# An antibody Fv against a PDZ domain of human Disks large homolog 1

The surface covered by this antibody Fv ran from a groove between a strand and a helix, across the neighbouring strands, and out to the surrounding loops. It belonged to a PDZ domain of human Disks large homolog 1, a scaffolding protein.

Target sequence: KVVLHRGSTGLGFNIVGGEDGEGIFISFILAGGPADLSGELRKGDRIISVNSVDLRAASHEQAAAALKNAGQAVTIVAQYR

Starting design: VH: EVQLVESGGGLVQPGGSLRLSCAASGFTISHYGMNWVRQAPGKGLEWVSWIVSLEDGAYYADSVKGRFTISRDNAKNSLSLQMNSLRDEDTAVYYCARQQFLERHEVMDVWGQGTTVTVSS VL: DIQMTQSPSSVSASVGDRVTITCRASQGISDDLAWYQQKPGKAPKFLIYAASIRASGVPSRFSGSGSGTDFTLTISSLQPEDFATYYCLQQSDVPPTFGGGTKVEIK

Computed backbone of the complex, before any changes:
């Protein structure tokens, strides 16, 4: 569980997945961005929820919308694998 | 099958503008990061720009910041590069390339054939 | 920025020869290295990722190795269709950076 604060670069990560219910995964973390500075997120982590919105079986569009609509302080639950 | 086709290249004067397009087929462009990579005549490959799928985040090589803008049109399944204030050193073949995540690694797995931009007075 | 230094800049070899190309990163990039093959007038072709994993359809004569800063692409038995320029690419950090390329020519 990590809380990120949206900066000038957004949250500082990108996602992949959501093609067939397989999950949403962090594909890229921008050096110096909020995700990187938290020290809590890594490439390949699966995103479980964003502000309590369940993303375990989410489509790519659902995950993108949840992150876009999450406001300035975004609570992310992610799973390392 | 997955394909990328670039268009919009041509001859332009220094200080001019040009808009490149890259049509994607066989995949949904908004689900992937997308790159522009260029190659000047007789030279190596140079990364130009990258747009991520989330929040329309865009990144640029220092040599093009402030002059080039990457964008995509999800309805047309296409990628664009708006090039302003063009210089002689921008002369190159411009490729678009799909950013893929394989076994926890980012790669540029699918490339178009390129479109040629010539900046000449 | 991470600089990628490729050597040699060119190599002349005969069909059947073993060809070795090296790529050195200015800082550690773990195994975040890919290799691309480019023939004249054509787009680069994705060859190897994760330093050592061949992309689908790539002949087994191509192999990659290395981790950290020093990486090698090897063509175990050069074929006429392997005339090309080979590039390494790191994507461990933004900006992604290519090596300068190695042109492989047949004698």
């Amino acid at each position: 569980k990590v809380v990120l604060h949206r900066g000038s670069t957004g949250l500082g990560f990108n996602i992949v997945g959501g093609e067939d219910g397989e999950g949403i995964f962090i594909s890229f973390i921008l050096a110096g961005g909020p995700a990187d500075l938290s020290g809590e997120l890594r490439k390949g982590d699966r995103i479980i929820s964003v502000n309590s919105v369940d993303l375990r079986a989410a489509s790519h569009e659902q995950a993108a919308a949840a992150l876009k609509n999450a406001g300035q302080a975004v609570t992310i639950v992610a799973q390392y694998r | 099958e997955v394909q990328l086709v670039e268009s919009g290249g041509g001859l332009v004067q220094p200080g001019g503008s040009l808009r490149l397009s890259c049509a994607a087929s066989g995949f949904t462009i908004s689900h992937y990061g997308m790159n522009w990579v260029r190659q000047a005549p007789g030279k190596g490959l140079e990364w130009v720009s990258w747009i991520v799928s989330l929040e329309d985040g865009a990144y640029y090589a220092d040599s093009v910041k402030g002059r080039f803008t990457i964008s995509r049109d999800n309805a047309k399944n296409s990628l664009s590069l708006q090039m302003n204030s063009l210089r002689d050193e921008d002369t190159a073949v411009y490729y678009c390339a799909r950013q893929q995540f394989l076994e926890r690694h980012e790669v540029m797995d699918v490339w178009g054939q390129g479109t040629t931009v010539t900046v000449s007075s | 920025d991470i600089q990628m230094t490729q050597s040699p800049s060119s190599v002349s070899a005969s069909v059947g020869d073993r060809v070795t190309i090296t790529c050195r990163a200015s800082q550690g990039i773990s195994d975040d290295l890919a290799w691309y093959q480019q023939k004249p007038g054509k787009a680069p072709k994705f060859l190897i990722y994760a330093a050592s994993i061949r992309a689908s359809g790539v002949p087994s004569r191509f192999s990659g190795s290395g981790s950290g800063t020093d990486f090698t692409l090897t063509i175990s038995s050069l074929q006429p269709e392997d005339f090309a320029t080979y590039y390494c690419l790191q994507q461990s950090d933004v900006p992604p950076t290519f090596g300068g390329g190695t042109k492989v020519e047949i004698k």

Numbering is sequential along each chain shown and follows no antibody scheme. Binder residues are marked heavy or light, and all others belong to the target.

In the starting design, heavy CDR-H2 occupied the groove between strand residues Phe13 to Ile15 and helix residues Ala64 and Leu67. Heavy CDR-H1 met Glu19, His60 and Glu61, heavy CDR-H3 lay over Val16, Ser27 and Gly44, and light CDR-L3 reached Phe28. Every structure and every effect on binding described here was computed, not measured.

## Variant 1: heavy E103D

Heavy Glu103, in CDR-H3, had no lasting contact with the target and was shortened to aspartate. Adding E103D to the binder was predicted to make binding no different.

Heavy Asp103 also stayed clear of the target. Heavy Leu54 lost touch with Ile15, and heavy Arg104 lost its hydrogen bond to the Arg81 backbone. Keeping the same charge at an unengaged position probably mattered little. The starting design remained the current lead.

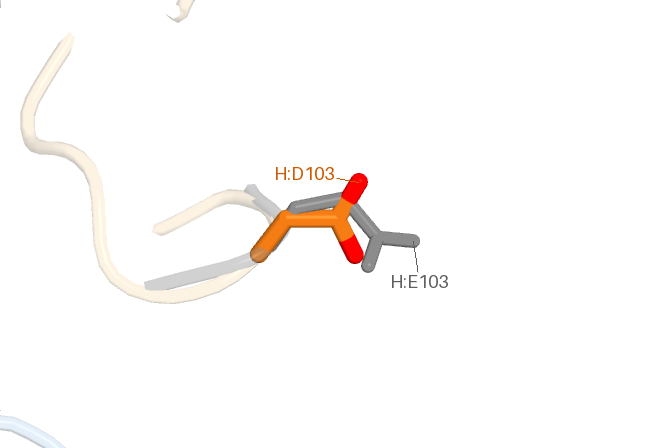
Heavy E103D, with the old side chain in gray and the new in orange; target residues, blue in other close-ups, are too distant to be drawn. Throughout, dashed lines are the polar contacts of just the one model drawn; only those that persist from model to model count as bonds in the text.

## Variant 2: heavy Y59V

Heavy Tyr59, in CDR-H2, rested against Leu30 in a target loop. Applied to this binder, Y59V was predicted to be detrimental to binding.

The variant could not be placed reliably on the target, so its contacts were unknown. Valine may have been too short to replace the aromatic ring against Leu30. The tyrosine was kept.

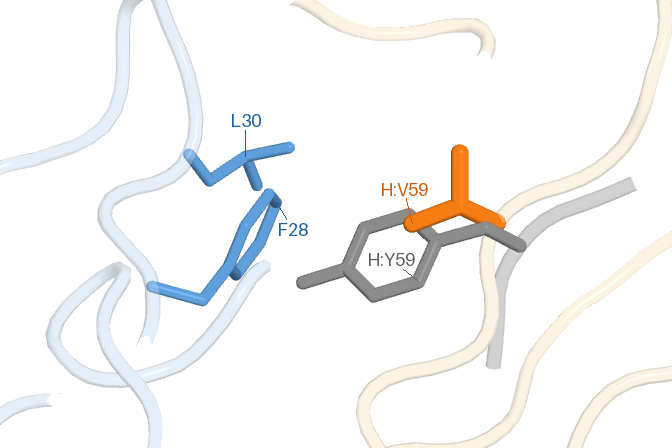
Heavy Y59V, shown with target Phe28 and Leu30.

## Variant 3: heavy S53T

Heavy Ser53, in CDR-H2, formed hydrogen bonds with Asn14 and the backbone of Ile15. The S53T variant was built from the current lead, and it was the stronger predicted binder.

Heavy Thr53 preserved those bonds and also leaned against His60 on the helix. Threonine retains serine's hydroxyl and adds a methyl group, which probably supplied extra packing without disturbing the polar contacts. This variant became the current lead.

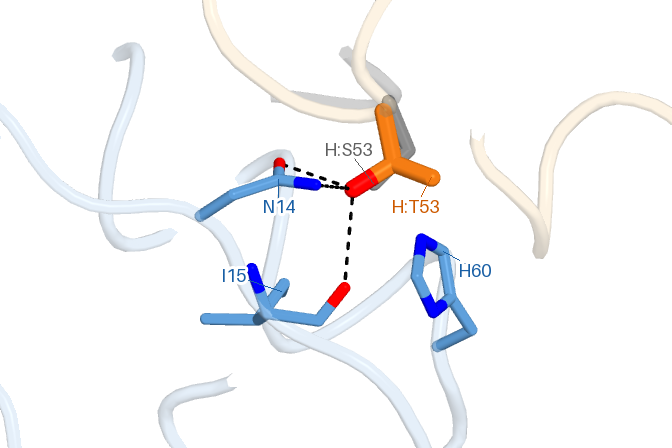
Heavy S53T, shown with target Asn14, Ile15 and His60.

## Variant 4: light Q91N

Light Gln91, in CDR-L3, did not consistently reach the target. With the shorter amide of Q91N, predicted binding held.

Light Asn91 grazed Lys43. Elsewhere, heavy Tyr32 met Glu19 and heavy Arg104 bonded to the Gly44 backbone, while heavy Leu54 drew away from Phe13 and Leu67. These gains and losses may have cancelled. The current lead was unchanged.

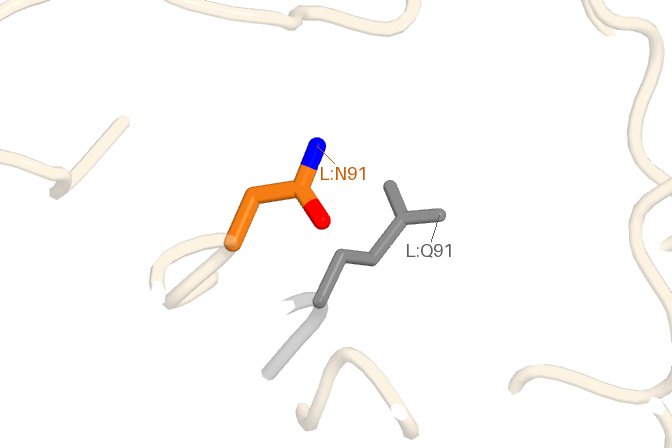
Light Q91N, with no target residue near enough to be drawn.

## Variant 5: heavy H31T/V52I/R104N and light P96F

Heavy His31 hydrogen-bonded to Glu19 and Glu61 and lay against His60, while heavy Val52 touched Asn14. Heavy Arg104 bonded to the backbone of Arg81, close to that residue's like charge. Light Pro96 had no regular partner. Adding H31T/V52I/R104N and P96F together was expected to leave binding about the same.

Heavy Thr31 kept Glu19 and His60 but lost Glu61, and heavy Ile52 stayed on Asn14. The backbone of heavy Asn104 bonded to Lys43, light Phe96 brushed Phe28, and heavy Glu106 engaged Ser27 and Phe28. Relief of charge repulsion may have offset lost bonds, but the individual effects could not be separated. The set was not adopted.

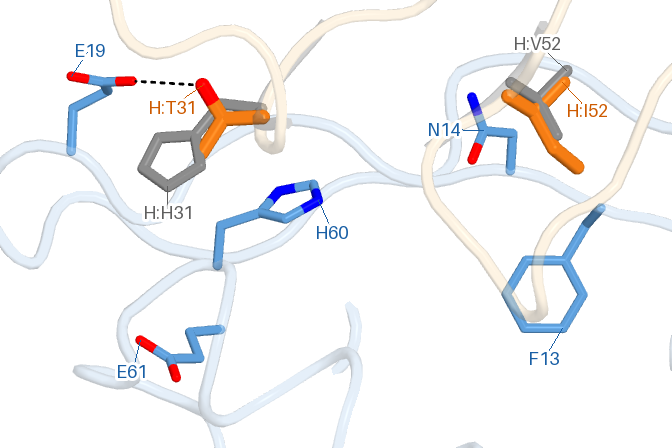
Heavy H31T/V52I, shown with target Phe13, Asn14, Glu19, His60 and Glu61.

## Variant 6: heavy V52T/L54W and light S92K/D93S

Heavy Val52 sat against Asn14, and heavy Leu54 lay in the groove among Phe13, Asn14, Ile15, Ala64 and Leu67. Light Ser92 and light Asp93, in CDR-L3, made no persistent contact. Applied together, V52T/L54W and S92K/D93S were predicted to be beneficial for binding.

Heavy Trp54 reached Leu11 as well as Phe13, Asn14, Ile15 and Leu67, and hydrogen-bonded to the Phe13 backbone. Heavy Thr52 stayed on Asn14, and the new light residues remained unengaged. An indole offers both a broad nonpolar face and a hydrogen-bond donor, which plausibly suited a groove edged by backbone. The gain could not be assigned to tryptophan, however, and all four mutations passed into the current lead.

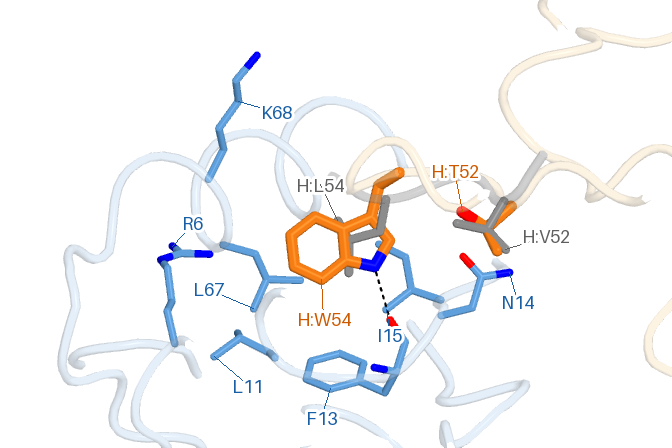
Heavy V52T/L54W, shown with target Arg6, Leu11, Phe13, Asn14, Ile15, Leu67 and Lys68.

## Variant 7: heavy A58G/Q99N and light Q91N

Heavy Ala58 in CDR-H2, heavy Gln99 in CDR-H3 and light Gln91 all lacked stable target contacts. The variant combining A58G/Q99N with Q91N shortened each of them, and it was by far the stronger predicted binder.

Of the new residues, only light Asn91 reached the target, skimming Phe28. The backbones of heavy Ser30 and heavy Thr53 gained hydrogen bonds to His60, and heavy Trp50 met Asn14. Heavy Trp54 lost packing against Phe13 and Asn14, and heavy Glu55 lost its salt bridge to Arg6.

Direct contacts did not explain so large a gain, although smaller side chains may have let the loops settle differently. Light Q91N alone had been neutral in an earlier background. All three mutations were carried forward.

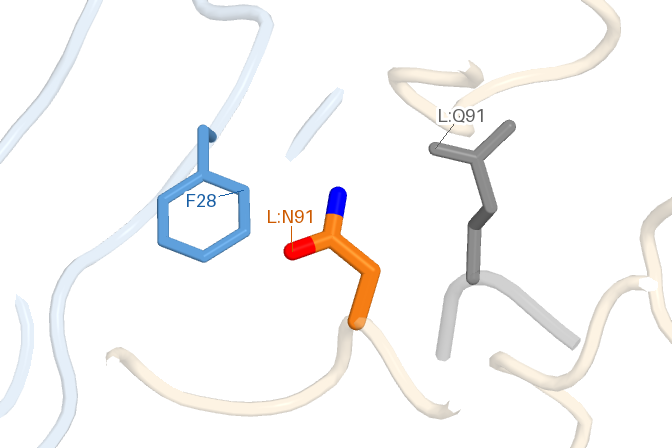
Light Q91N, shown with target Phe28.

## Variant 8: heavy H31R/T53S/W54L and light N91Q

Heavy His31, which bonded to Glu19 and Glu61, became arginine. The other mutations restored starting residues in place of heavy Thr53, which linked Asn14 and Ile15 to His60, heavy Trp54 in the groove, and light Asn91 beside Phe28. With H31R/T53S/W54L and N91Q, predicted binding worsened sharply.

No dependable arrangement of the complex emerged. Arginine may have fitted poorly despite the nearby acids, or the reversions may together have unsettled the loops. No single mutation could be blamed, and the current lead stood.

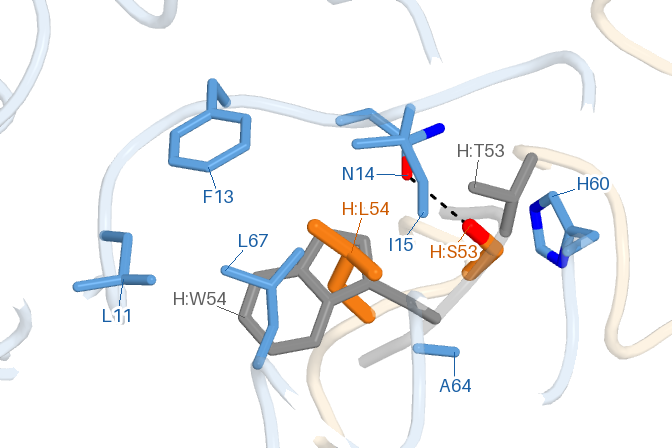
Heavy T53S/W54L, shown with target Leu11, Phe13, Asn14, Ile15, His60, Ala64 and Leu67.

## Variant 9: light P96F

Light Pro96, in CDR-L3, still had no settled partner on the target. Adding P96F alone was predicted to make binding slightly tighter.

Light Phe96 lay against Phe28, while heavy Glu106 gave up its contact with that ring. An aromatic neighbour probably suited Phe28 somewhat better, a small advantage that could have been masked or absent in variant 5. The mutation joined the current lead.

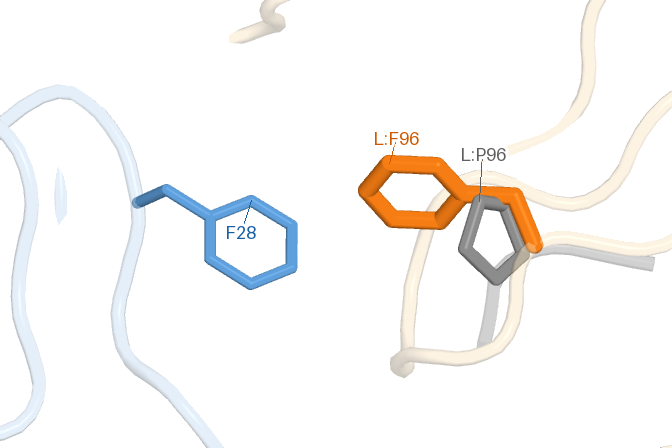
Light P96F, shown with target Phe28.

## Variant 10: heavy W54L

Heavy Trp54 touched Leu11, Ile15, Ala64, Leu67 and Lys68 and bonded to the Phe13 backbone. Applied by itself, the reversion W54L was predicted to be neutral for binding.

Heavy Leu54 nestled among Phe13, Ile15, Ala64 and Leu67. The salt bridge from heavy Glu55 to Arg6 returned, while that from heavy Asp56 to Lys68 disappeared. The groove apparently accepted either hydrophobic residue, suggesting that this position alone explained neither variant 6 nor variant 8. The current lead retained tryptophan.

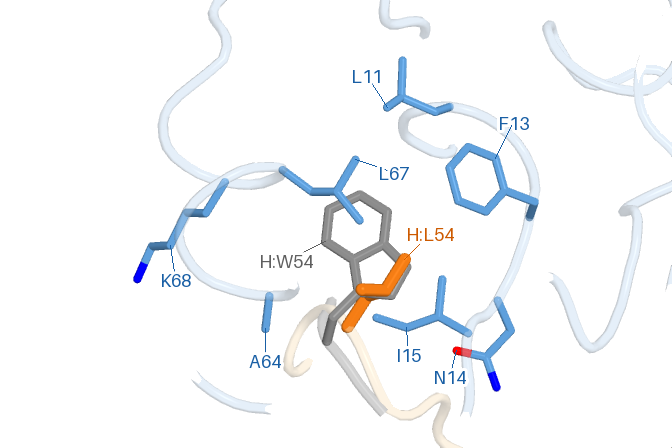
Heavy W54L, shown with target Leu11, Phe13, Asn14, Ile15, Ala64, Leu67 and Lys68.

## Variant 11: heavy E55V/H105Q and light D32Q

Heavy Glu55 made only glancing contact with Thr9, Gly10 and Phe13, as did heavy His105 with Lys43. Light Asp32, in CDR-L1, formed a salt bridge with Lys43. The variant carrying E55V/H105Q and D32Q was modelled as neither stronger nor weaker than the current lead.

Heavy Val55 fell out of contact, heavy Gln105 lightly met Ser27 and Lys43, and light Gln32 hydrogen-bonded to Lys43. Surface salt bridges often contribute little because water competes for both partners, so a neutral hydrogen bond may have sufficed. These mutations were set aside.

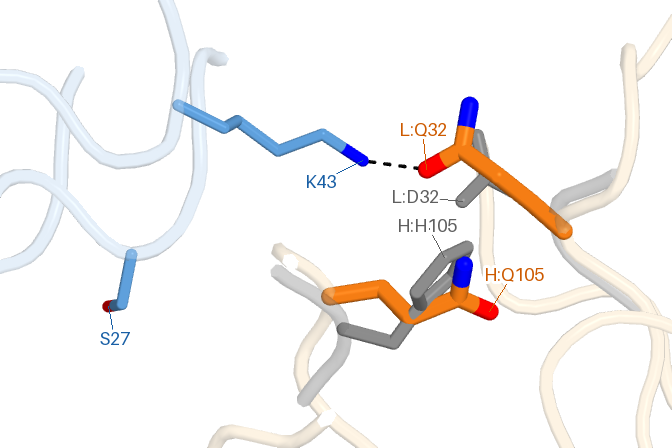
Light D32Q and heavy H105Q, shown with target Ser27 and Lys43.

## Variant 12: light S93Y

Light Ser93, in CDR-L3, was just within reach of Phe28 and Ala31. With S93Y, computed binding held steady.

Light Tyr93 rested on Ala31 and light Val94 reached Leu30, but heavy Ser30 lost its backbone bond to His60. The position seemed to have room for a ring while offering it little to bury. Serine was retained.

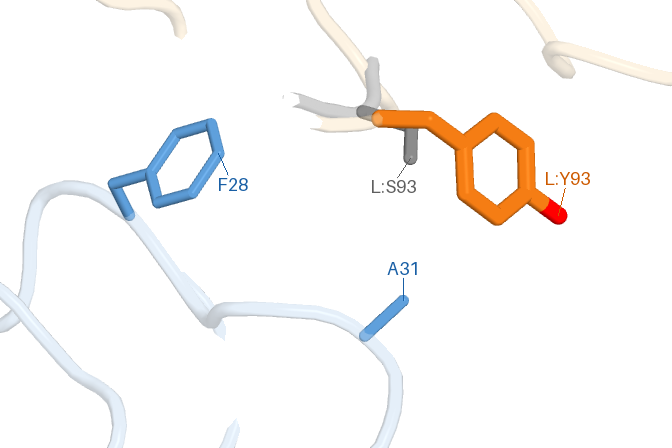
Light S93Y, shown with target Phe28 and Ala31.

## Variant 13: heavy E106Y

Heavy Glu106, in CDR-H3, hydrogen-bonded to the strand residues Asn14 and Ser27 and sat against the latter. Adding E106Y was predicted to make binding much weaker.

Heavy Tyr106 bonded to the same partners and also touched Phe28, while heavy Trp50 lost Asn14. These contacts did not account for the size of the loss. A compact carboxylate may have suited this polar site better than a bulky, neutral phenol. Glutamate stayed in the current lead.

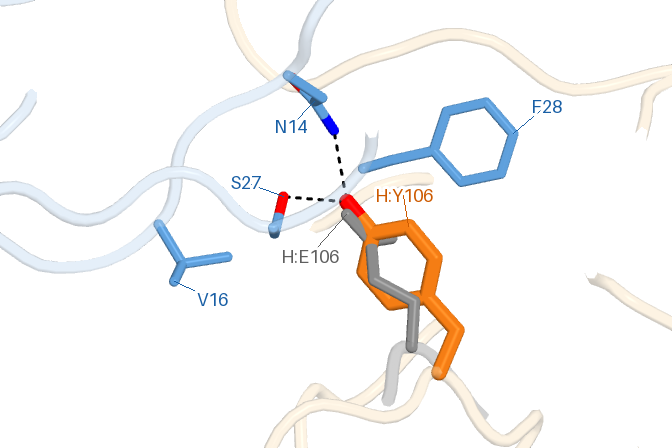
Heavy E106Y, shown with target Asn14, Val16, Ser27 and Phe28.

## Variant 14: heavy T53E/E106Y and light S93F

Heavy Thr53 bonded to Asn14, Ile15 and His60, heavy Glu106 linked Asn14 and Ser27, and light Ser93 bordered Phe28 and Ala31. Applied together, T53E/E106Y and S93F were predicted to be strongly detrimental to binding.

Heavy Glu53 still touched Asn14 and His60 but lacked threonine's backbone-mediated bonds, and heavy His31 lost its bond to Glu19 and its contact with His60. Heavy Tyr106 retained Asn14 and Ser27, while light Phe93 lay on Ala31. The longer glutamate may have displaced CDR-H2, but E106Y alone had already produced a large predicted loss, so the cost of T53E remained uncertain. None of the three was kept.

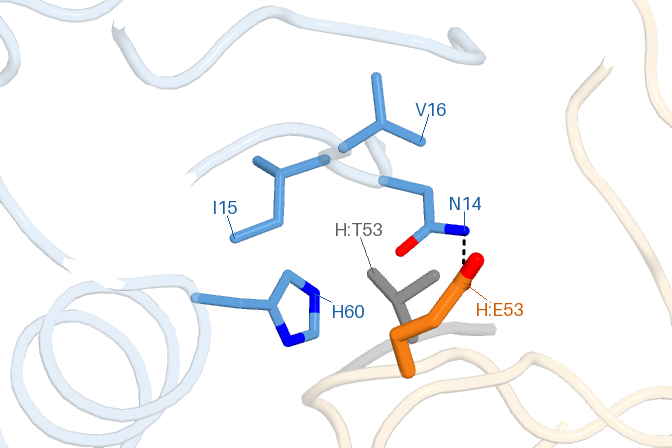
Heavy T53E, shown with target Asn14, Ile15, Val16 and His60.

## The resulting design

The best design overall was variant 9, carrying heavy V52T/S53T/L54W/A58G/Q99N and light Q91N/S92K/D93S/P96F. It was predicted to bind far better than the starting design, and its interface was modelled with confidence.

Final sequence: VH: EVQLVESGGGLVQPGGSLRLSCAASGFTISHYGMNWVRQAPGKGLEWVSWITTWEDGGYYADSVKGRFTISRDNAKNSLSLQMNSLRDEDTAVYYCARNQFLERHEVMDVWGQGTTVTVSS VL: DIQMTQSPSSVSASVGDRVTITCRASQGISDDLAWYQQKPGKAPKFLIYAASIRASGVPSRFSGSGSGTDFTLTISSLQPEDFATYYCLQNKSVPFTFGGGTKVEIK

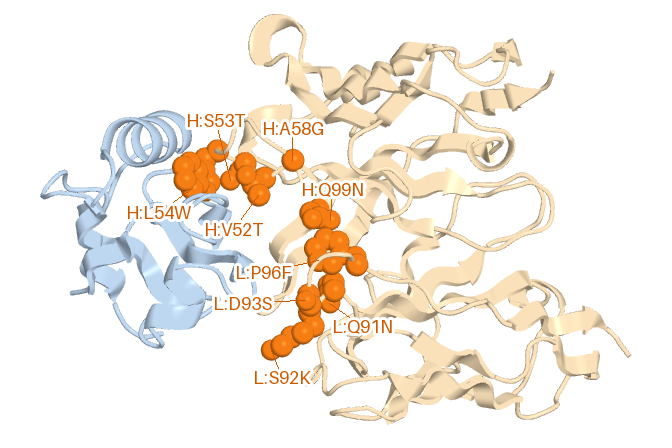
The whole final complex, with the target in pale blue, the binder in pale orange and side chains that differ from the start as orange spheres.

## What this target wants from a binder

The predictions favored an interface centred on heavy CDR-H2. Threonine at heavy 53 joined Asn14 and Ile15 to His60, and a sizeable hydrophobic residue at heavy 54, either tryptophan or leucine, filled the groove. Beside them, glutamate was preferred at heavy 106 against Asn14 and Ser27, while heavy His31 engaged Glu19 and Glu61.

Aromatic residues suited the adjoining surface, with heavy Tyr59 on Leu30 and light Phe96 adding a slight benefit alongside heavy Trp50 on Phe28. Shorter residues at heavy 58, heavy 99 and light 91 were strongly favored as a group, despite scarcely meeting the target. Heavy 103 and light 93 tolerated the single mutations tried.

The predictions argued against trimming heavy Tyr59 to valine and against tyrosine at heavy 106, even with its hydrogen bonds intact. Arginine at heavy 31 and glutamate at heavy 53 also warranted caution, although each appeared only in combination with other mutations.